Side-chain changes in a minibinder against chorismate mutase

The target is chorismate mutase from Streptomycetaceae.

Target sequence: MNRRQPKELWFVAQQSTGDLTAKAVEIDAHAAIEIDRQEIDTLDSKIIELIQSRHRVSFRIQQRRQGEGGPRTVLAREMVVIDRYRQALGPEGTTLVTDILRLCRGPAPESAASTESDHGEPTP

Starting binder sequence: GKKRRNRLYKKAGKKFEKLLRKAERLLRKGKIDAEGLDYLLDEILIQAANYAKAVNASDDPKYLKRVLKRVEKKISRKIDEVARENKRRLRRQ

The predicted pose of the binder on its target:
């Protein structure tokens, strides 16, 4: 088994390694920025999906409360939610959650005519 | 702590819900429309957030009472404003 000359191998390795390392760092920097941008896009998609899911849950809660004759919105509960976002995200979290709550509440009904209960039905 | 804040929020929430019920009565009477009610709900939520901010910034009960009165007054004025604007709009029709 023949040993290579260390001096010759060292010189070649240093030149090749230096060039590849510099090019790899340059390519890594450009690729890293693009990966970071894609990660942000993915996170934004997830945030949007979570808000849409929250809207669906909020709508179901609203429907159940309306069916029980309760209020459409329970503001004491919403203040607890606002506090939660402020605690986690600071003052900007308060502004953010106000918009989230608005989106999840949906538009007010034009009329309450479908909730009429005035009919001469005898009491059980 | 969290218990203190939640107690204050429950109390303030009852006051804000009375104002919301007033706005809902105006909708049923045709004094405001659905867009007006949505605007008022947004204003109520903004003022609720302002009160929550004050609760997080201070333990002074005199200050918090003053802030609560101020936010209630702002909501009340906005309800009246929306009703007046709706009345003016209907007269133009």
């Amino acid at each position: 088994m023949n040993r290579r000359q260390p001096k010759e191998l060292w010189f070649v390795a240093q030149q090749s390694t230096g060039d590849l390392t510099a090019k790899a760092v340059e390519i890594d920097a450009h690729a890293a920025i693009e990966i970071d941008r894609q990660e942000i896009d993915t996170l934004d998609s997830k945030i949007i999906e979570l808000i849409q899911s929250r809207h669906r849950v909020s709508f179901r809660i609203q429907q159940r409360r309306q069916g029980e004759g309760g209020p459409r919105t329970v503001l004491a509960r919403e203040m607890v939610v606002i506090d939660r976002y402020r605690q986690a995200l600071g003052p900007e979290g308060t502004t953010l959650v106000t918009d989230i709550l608005r989106l999840c509440r949906g538009p007010a009904p034009e009329s309450a005519a479908s909730t009429e209960s005035d009919h001469g039905e005898p009491t059980p | 702590g969290k218990k203190r804040r939640n107690r204050l929020y429950k109390k303030a929430g009852k006051k804000f819900e009375k104002l919301l019920r007033k706005a809902e009565r105006l909708l049923r009477k045709g004094k405001i429309d659905a867009e007006g009610l949505d605007y008022l709900l947004d204003e109520i939520l903004i003022q609720a957030a302002n009160y929550a901010k004050a609760v997080n910034a201070s333990d002074d009960p005199k200050y918090l009472k003053r802030v609560l009165k101020r936010v209630e007054k702002k909501i009340s004025r906005k309800i009246d404003e929306v009703a007046r604007e709706n009345k003016r709009r209907l007269r133009r029709q």

All structures and shifts in binding described here are predictions of a computational model, not experimental observations.

1. E17S with L45Y leaves the binder about as likely to bind as the start, by the model. Tyr45 keeps the leucine's contacts with target Thr98 and Leu101, reaches Arg105 and hydrogen bonds to Glu78. The short Ser17, however, gives up the glutamate's hydrogen bonds to the target backbone at Leu75 and Ala76. Gain and loss may cancel, and the start remains the working design.

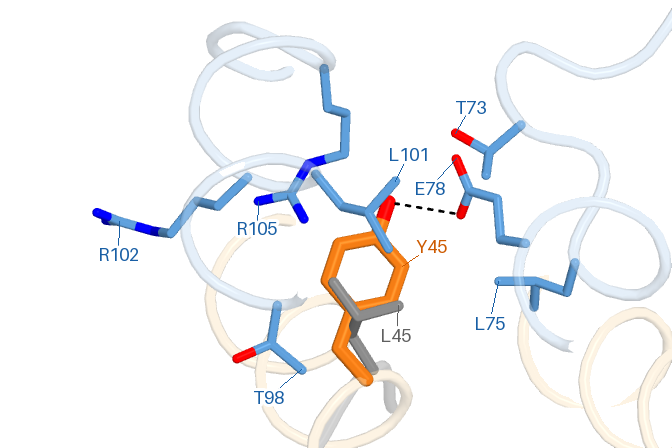
L45Y near target Glu78, Thr98, Leu101 and Arg105, with the old side chain gray, the new one orange and target residues blue. Only one of the repeated predictions is pictured each time, with dashes for its possible hydrogen bonds; the text follows the consensus of the predictions, so the two can differ.

2. Pairing E17W with A48F makes no real difference to the predicted chance of binding. Phe48 touches target Ile82 as well as Met79, the alanine's partner, while Trp17 loses the backbone hydrogen bonds and finds no lasting replacement. The binder also sits differently on the target, so these are more than local substitutions. Neither is kept.

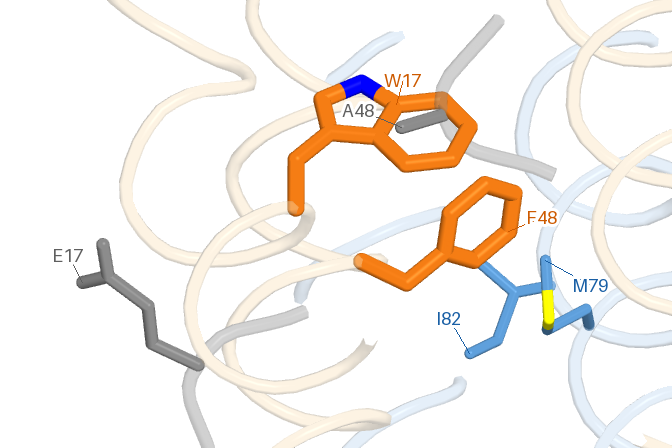
E17W and A48F with target Met79 and Ile82, the old binder superimposed on the new pose.

3. With R5K and G13D, the model finds binding about equally likely. Asp13 lies against target Val74, Leu75 and Ala76, and takes over the hydrogen bond to the Leu75 backbone from binder Glu17. Lys5 loses the arginine's salt bridge to target Asp83. Contacts seem mostly to be traded, and the working design stays as it is.

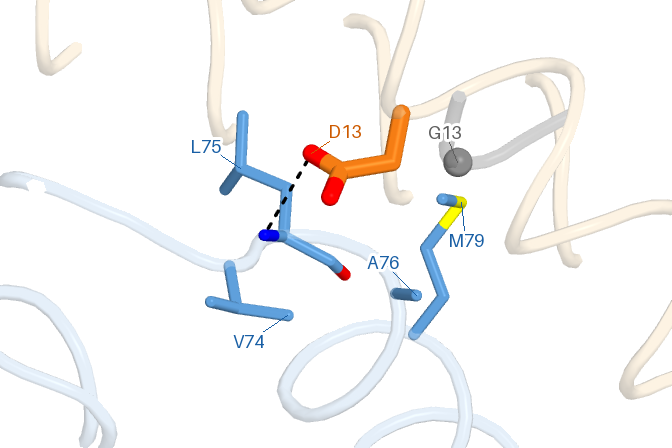
G13D beside target Val74, Leu75, Ala76 and Met79.

4. A49Y, in the binder's second helix, gives a design that is less likely to bind, by the model. Ala49 rests against target Ile82, and with tyrosine there the binder can no longer be placed reliably. The ring is probably too large for a spot that suits a methyl group, so alanine stays.

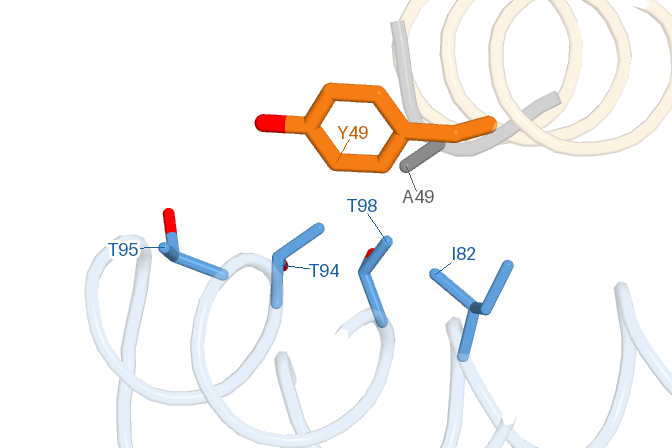
A49Y with target Ile82, Thr94, Thr95 and Thr98.

5. Y9R, in the first helix, lowers the predicted likelihood of binding. Tyr9 lies against target Met79 and Asp83 and hydrogen bonds to the latter. Arginine could in principle pair with that aspartate, but the complex is too uncertain to read. Charge may be a poor substitute for a ring covering the methionine, and the change is dropped.

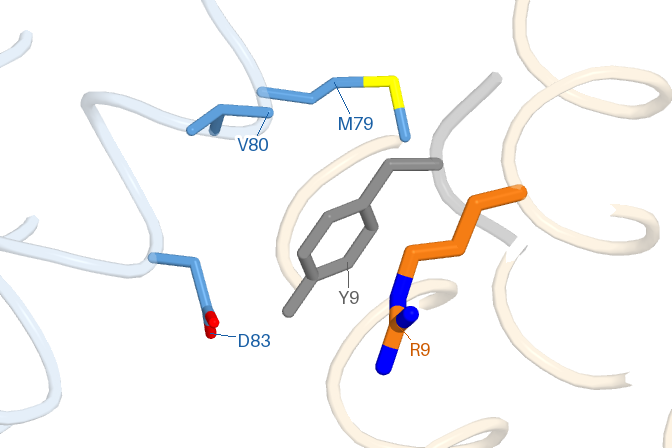
Y9R with target Met79, Val80 and Asp83.

6. After L37E, the design is neither more nor less likely to bind in the model. Leucine only grazes target Arg72, and glutamate does the same without forming a salt bridge. Merely putting an opposite charge nearby appears insufficient, and Leu37 is retained.

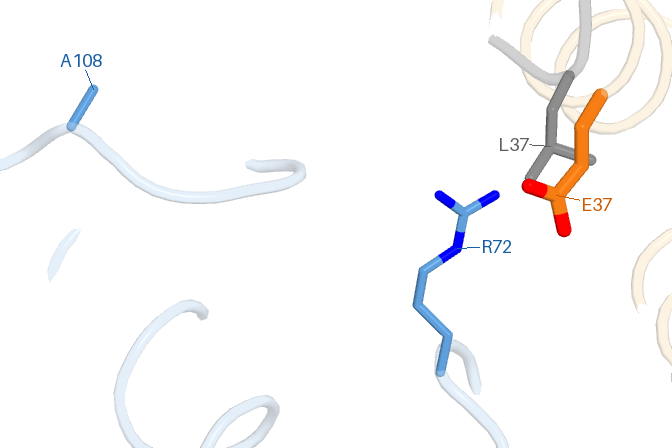
L37E with target Arg72 and Ala108.

7. E17K and L20Y together make binding less likely, by the model. Both original residues contact target Leu75, but the variant has no dependable placement. Lysine cannot accept hydrogen bonds from backbone amides as glutamate can, and tyrosine may crowd the site. Either could be responsible, and both are set aside.

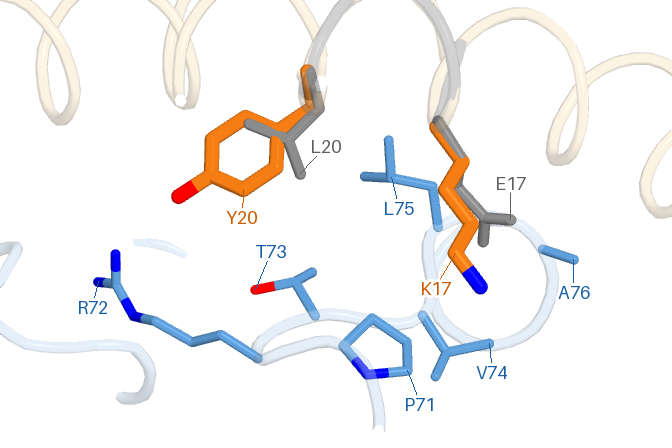
E17K and L20Y by target Pro71 through Ala76, the variant superimposed on the earlier design's pose.

8. The design carrying Y9K and L27S is predicted to be less likely to bind. Its position on the target is uncertain, so new contacts cannot be assigned. Losing Tyr9 from target Met79 and Asp83 is a plausible cause, as in design 5, although Leu27, which has no stable target contact, might support the binder's own fold. Neither change is kept.

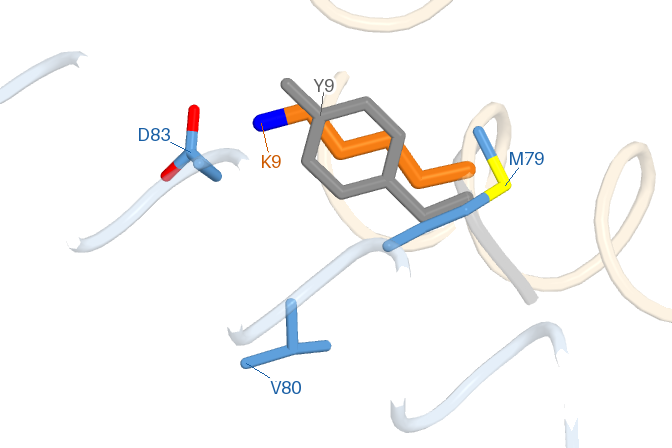
Y9K with target Met79, Val80 and Asp83, the variant overlaid on the earlier design's pose.

9. E17Q and K53N together make binding more likely, by the model. Gln17 hydrogen bonds to the target backbone at Thr73 and Leu75 instead of Leu75 and Ala76, consistent with an amide that can both donate and accept. Lys53 only brushes target Arg86, a like charge, whereas Asn53 hydrogen bonds to it and to Thr94. Either change could account for the gain, and both enter the working design.

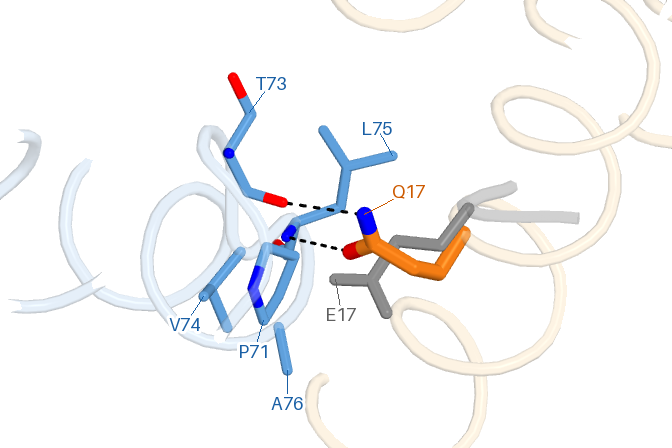
E17Q beside target Thr73, Val74, Leu75 and Ala76.

10. Adding L20N and R28E raises the predicted chance of binding. Asn20 stays against target Leu75 and adds a hydrogen bond to Thr73, while Glu28 touches target Thr115 where the arginine had no regular partner. Elsewhere, binder Asp38 gains a salt bridge to target Arg105, and binder Leu45 settles against target Leu101 and Arg102. The benefit may thus be partly indirect, and the pair is carried forward.

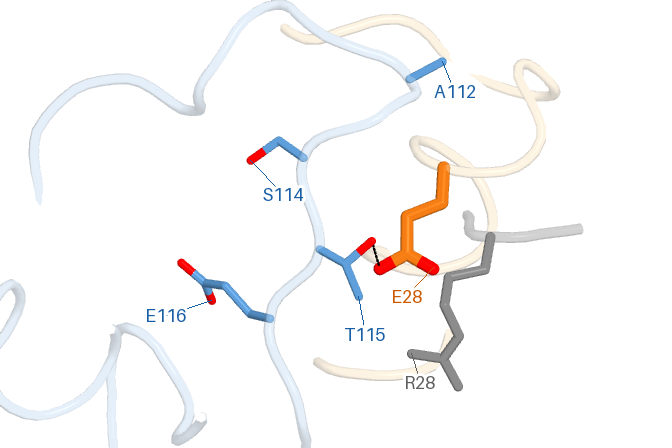
R28E with target Ala112, Ser114, Thr115 and Glu116.

11. With L41E alone, the model finds the design more likely to bind. Leucine simply leans on target Arg105; glutamate preserves that contact and forms salt bridges to both Arg72 and Arg105. Unlike the glutamate tried at binder position 37, this one seems well placed to engage the arginines. It joins the working design.

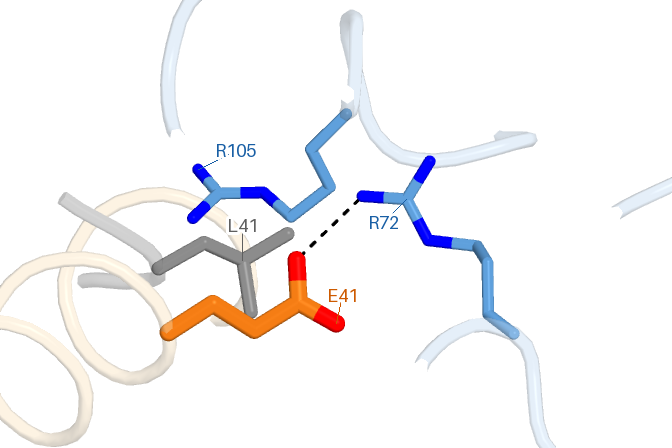
L41E with target Arg72 and Arg105.

12. F16Y with D42E yields a design far less likely to bind, by the model. Tyr16 contacts target Leu75 and Met79 just as phenylalanine does. Glu42 keeps the salt bridge to target Arg102 but loses the one to Arg105, and binder Asp38 parts from target Arg72. A longer acid may upset the charge network, or the new hydroxyl may be costly to bury, but the contacts hardly explain so large a drop. Both changes are discarded.

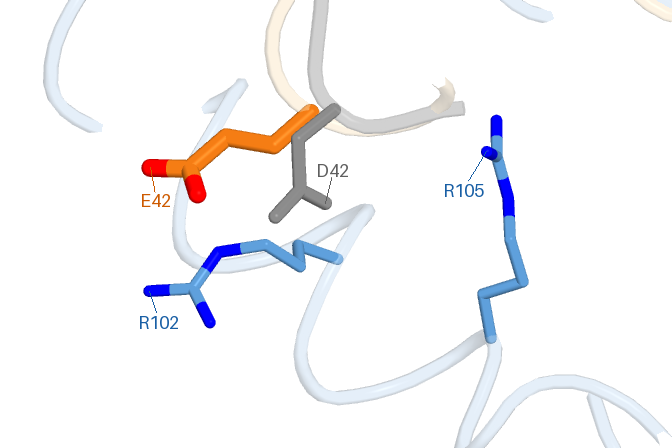
D42E with target Arg102 and Arg105.

13. Q17E and E28R, which restore two starting residues, leave binding less likely in the prediction. Glu17 returns to the target backbone at Leu75 and Ala76, giving up the bond to Thr73. Arg28 only skims target Ala112, and Glu28 by now has no persistent contact either. That points tentatively to position 17, though a longer-range charge effect is possible. The working design keeps Gln17 and Glu28.

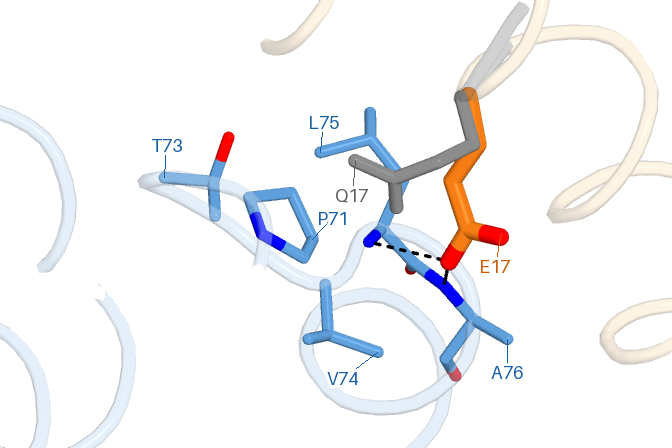
Q17E beside target Thr73, Val74, Leu75 and Ala76.

14. Combining N6H with Q17M reduces the modelled likelihood of binding. His6 makes fuller contact with target Val80 than asparagine does, and Met17 lies against target Pro71, Val74 and Leu75. The glutamine's backbone hydrogen bonds are gone, however, as is the bridge from binder Asp38 to target Arg72. Extra packing apparently fails to cover the polar losses, and the pair is dropped.

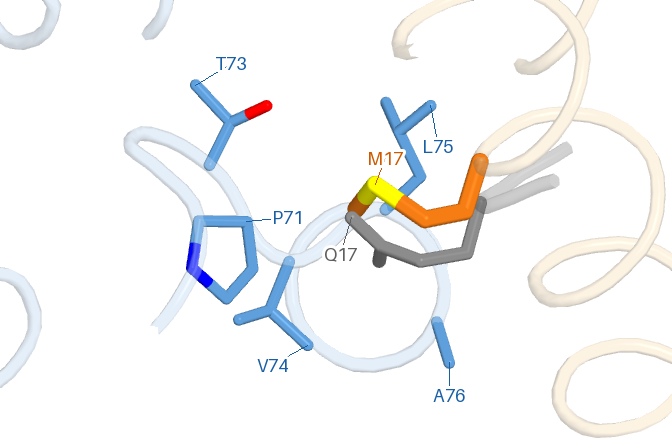
Q17M among target Pro71, Thr73, Val74, Leu75 and Ala76.

15. A design with E41L and D42Q is about as likely to bind as the working design, by the model. Both positions lose their salt bridges, but Gln42 hydrogen bonds to target Arg105 and the Thr98 backbone, and binder Leu45 and Ala49 gain contacts with target Glu78 and Ile82, respectively. Since design 11 favors glutamate at 41, Gln42 may be compensating for its removal. The two acids stay.

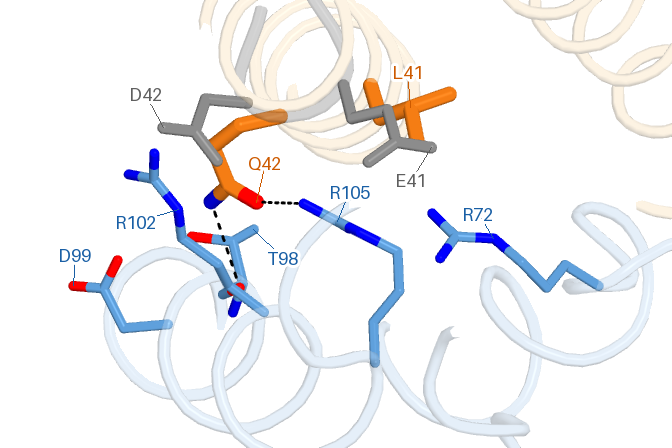
D42Q and E41L with target Arg72, Thr98, Arg102 and Arg105.

16. A52V makes the design more likely to bind, according to the model. Ala52 scarcely reaches target Met79 and Ile82, whereas valine sits against both and against Asp83. Binder Tyr9 also gains contact with target Val80, and binder Ala49 with target Ile82. The modest extra bulk probably fills a gap along the target helix, and Val52 is carried forward.

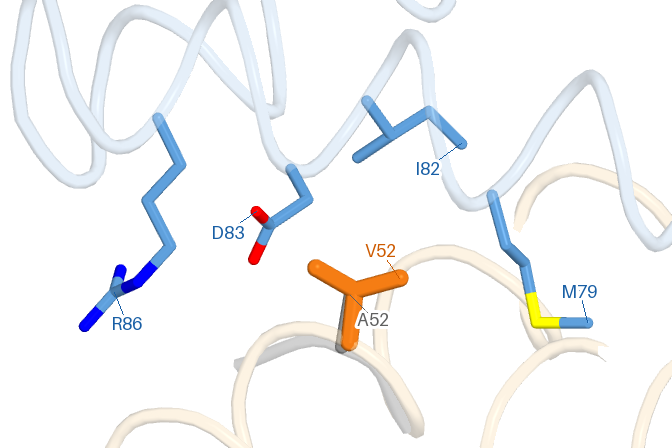
A52V with target Met79, Ile82, Asp83 and Arg86.

17. When Y9R is combined with N50L, predicted binding becomes less likely. Arg9 forms a salt bridge to target Asp83, but binder Arg5 loses its own bridge to that residue, and the tyrosine's contact with target Val80 disappears. Position 50 has no consistent target contact before or after. Together with design 5, this suggests the cost lies at position 9, and neither change is adopted.

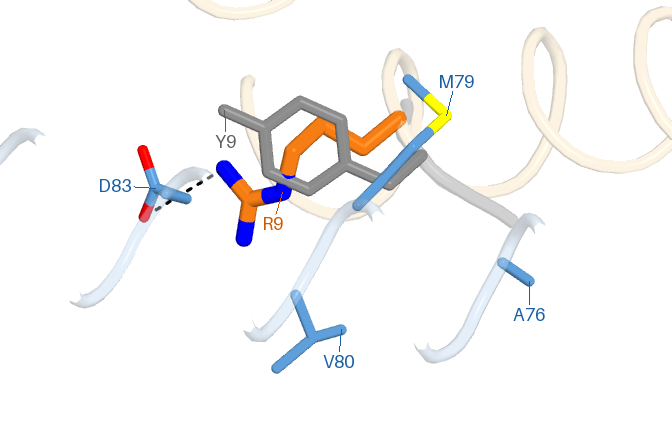
Y9R with target Ala76, Met79, Val80 and Asp83.

18. N56A leaves the computed likelihood of binding essentially unchanged. Alanine still touches target Arg86 but cannot make the asparagine's hydrogen bonds to Asp83 and Gln87. Those bonds may be worth little against competing water, or new contacts from binder Arg5 and Asn53 may offset them. Asn56 stays.

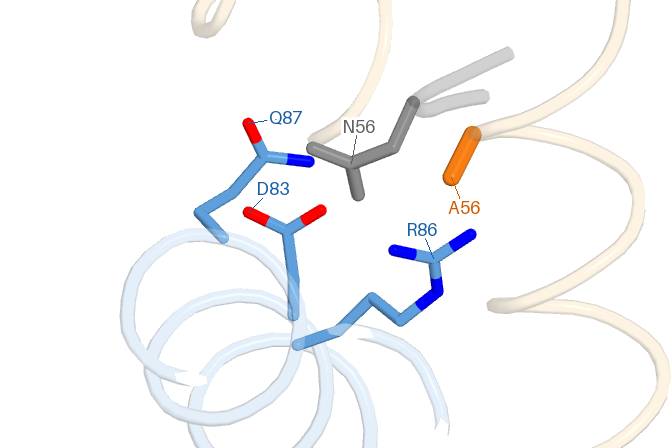
N56A with target Asp83, Arg86 and Gln87.

The best overall is design 16, which carries E17Q, L20N, R28E, L41E, A52V and K53N. By the model it is far more likely to bind than the start, and its interface is predicted with confidence.

Final binder sequence: GKKRRNRLYKKAGKKFQKLNRKAERLLEKGKIDAEGLDYLEDEILIQAANYVNAVNASDDPKYLKRVLKRVEKKISRKIDEVARENKRRLRRQ

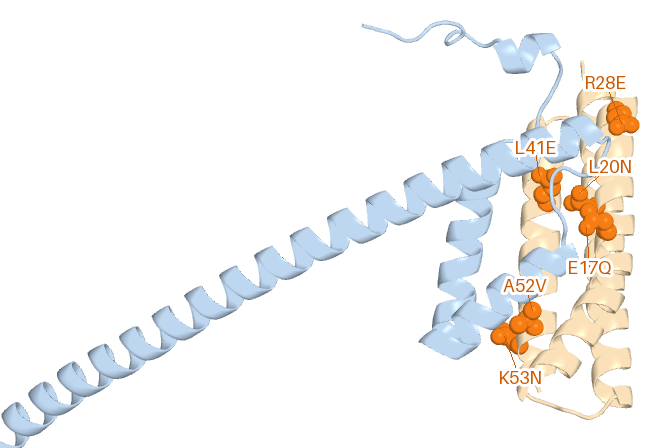
The final complex, with the target pale blue, the binder pale orange and side chains that differ from the start as orange spheres.

The predictions favor a closely fitted nonpolar surface over target Leu75, Met79 and Ile82, supplied by binder Tyr9, Phe16, Ile44, Ala48, Ala49 and Val52, with Leu45 covering target Thr98 and Leu101. Size matters by position: valine is preferred to alanine at 52, but alanine to tyrosine at 49. Position 9 does best as tyrosine, which leaves the salt bridge with target Asp83 to binder Arg5.

Around that surface, the model favors polar groups matched to their partners. Binder Asp38, Glu41 and Asp42 meet the cluster of target Arg72, Arg102 and Arg105, with the clearest evidence for Glu41, although leucine at 41 is tolerated alongside glutamine at 42. Neutral amides appear to suit binder position 17, against the target backbone at Thr73 and Leu75, and position 53, against target Arg86 and Thr94. These, like binder Asn20 and Glu28, are supported only by paired changes.

The predictions argue against a basic residue at binder position 9, a large ring at 49, lysine at 17 with tyrosine at 20, and above all the seemingly conservative combination of F16Y and D42E.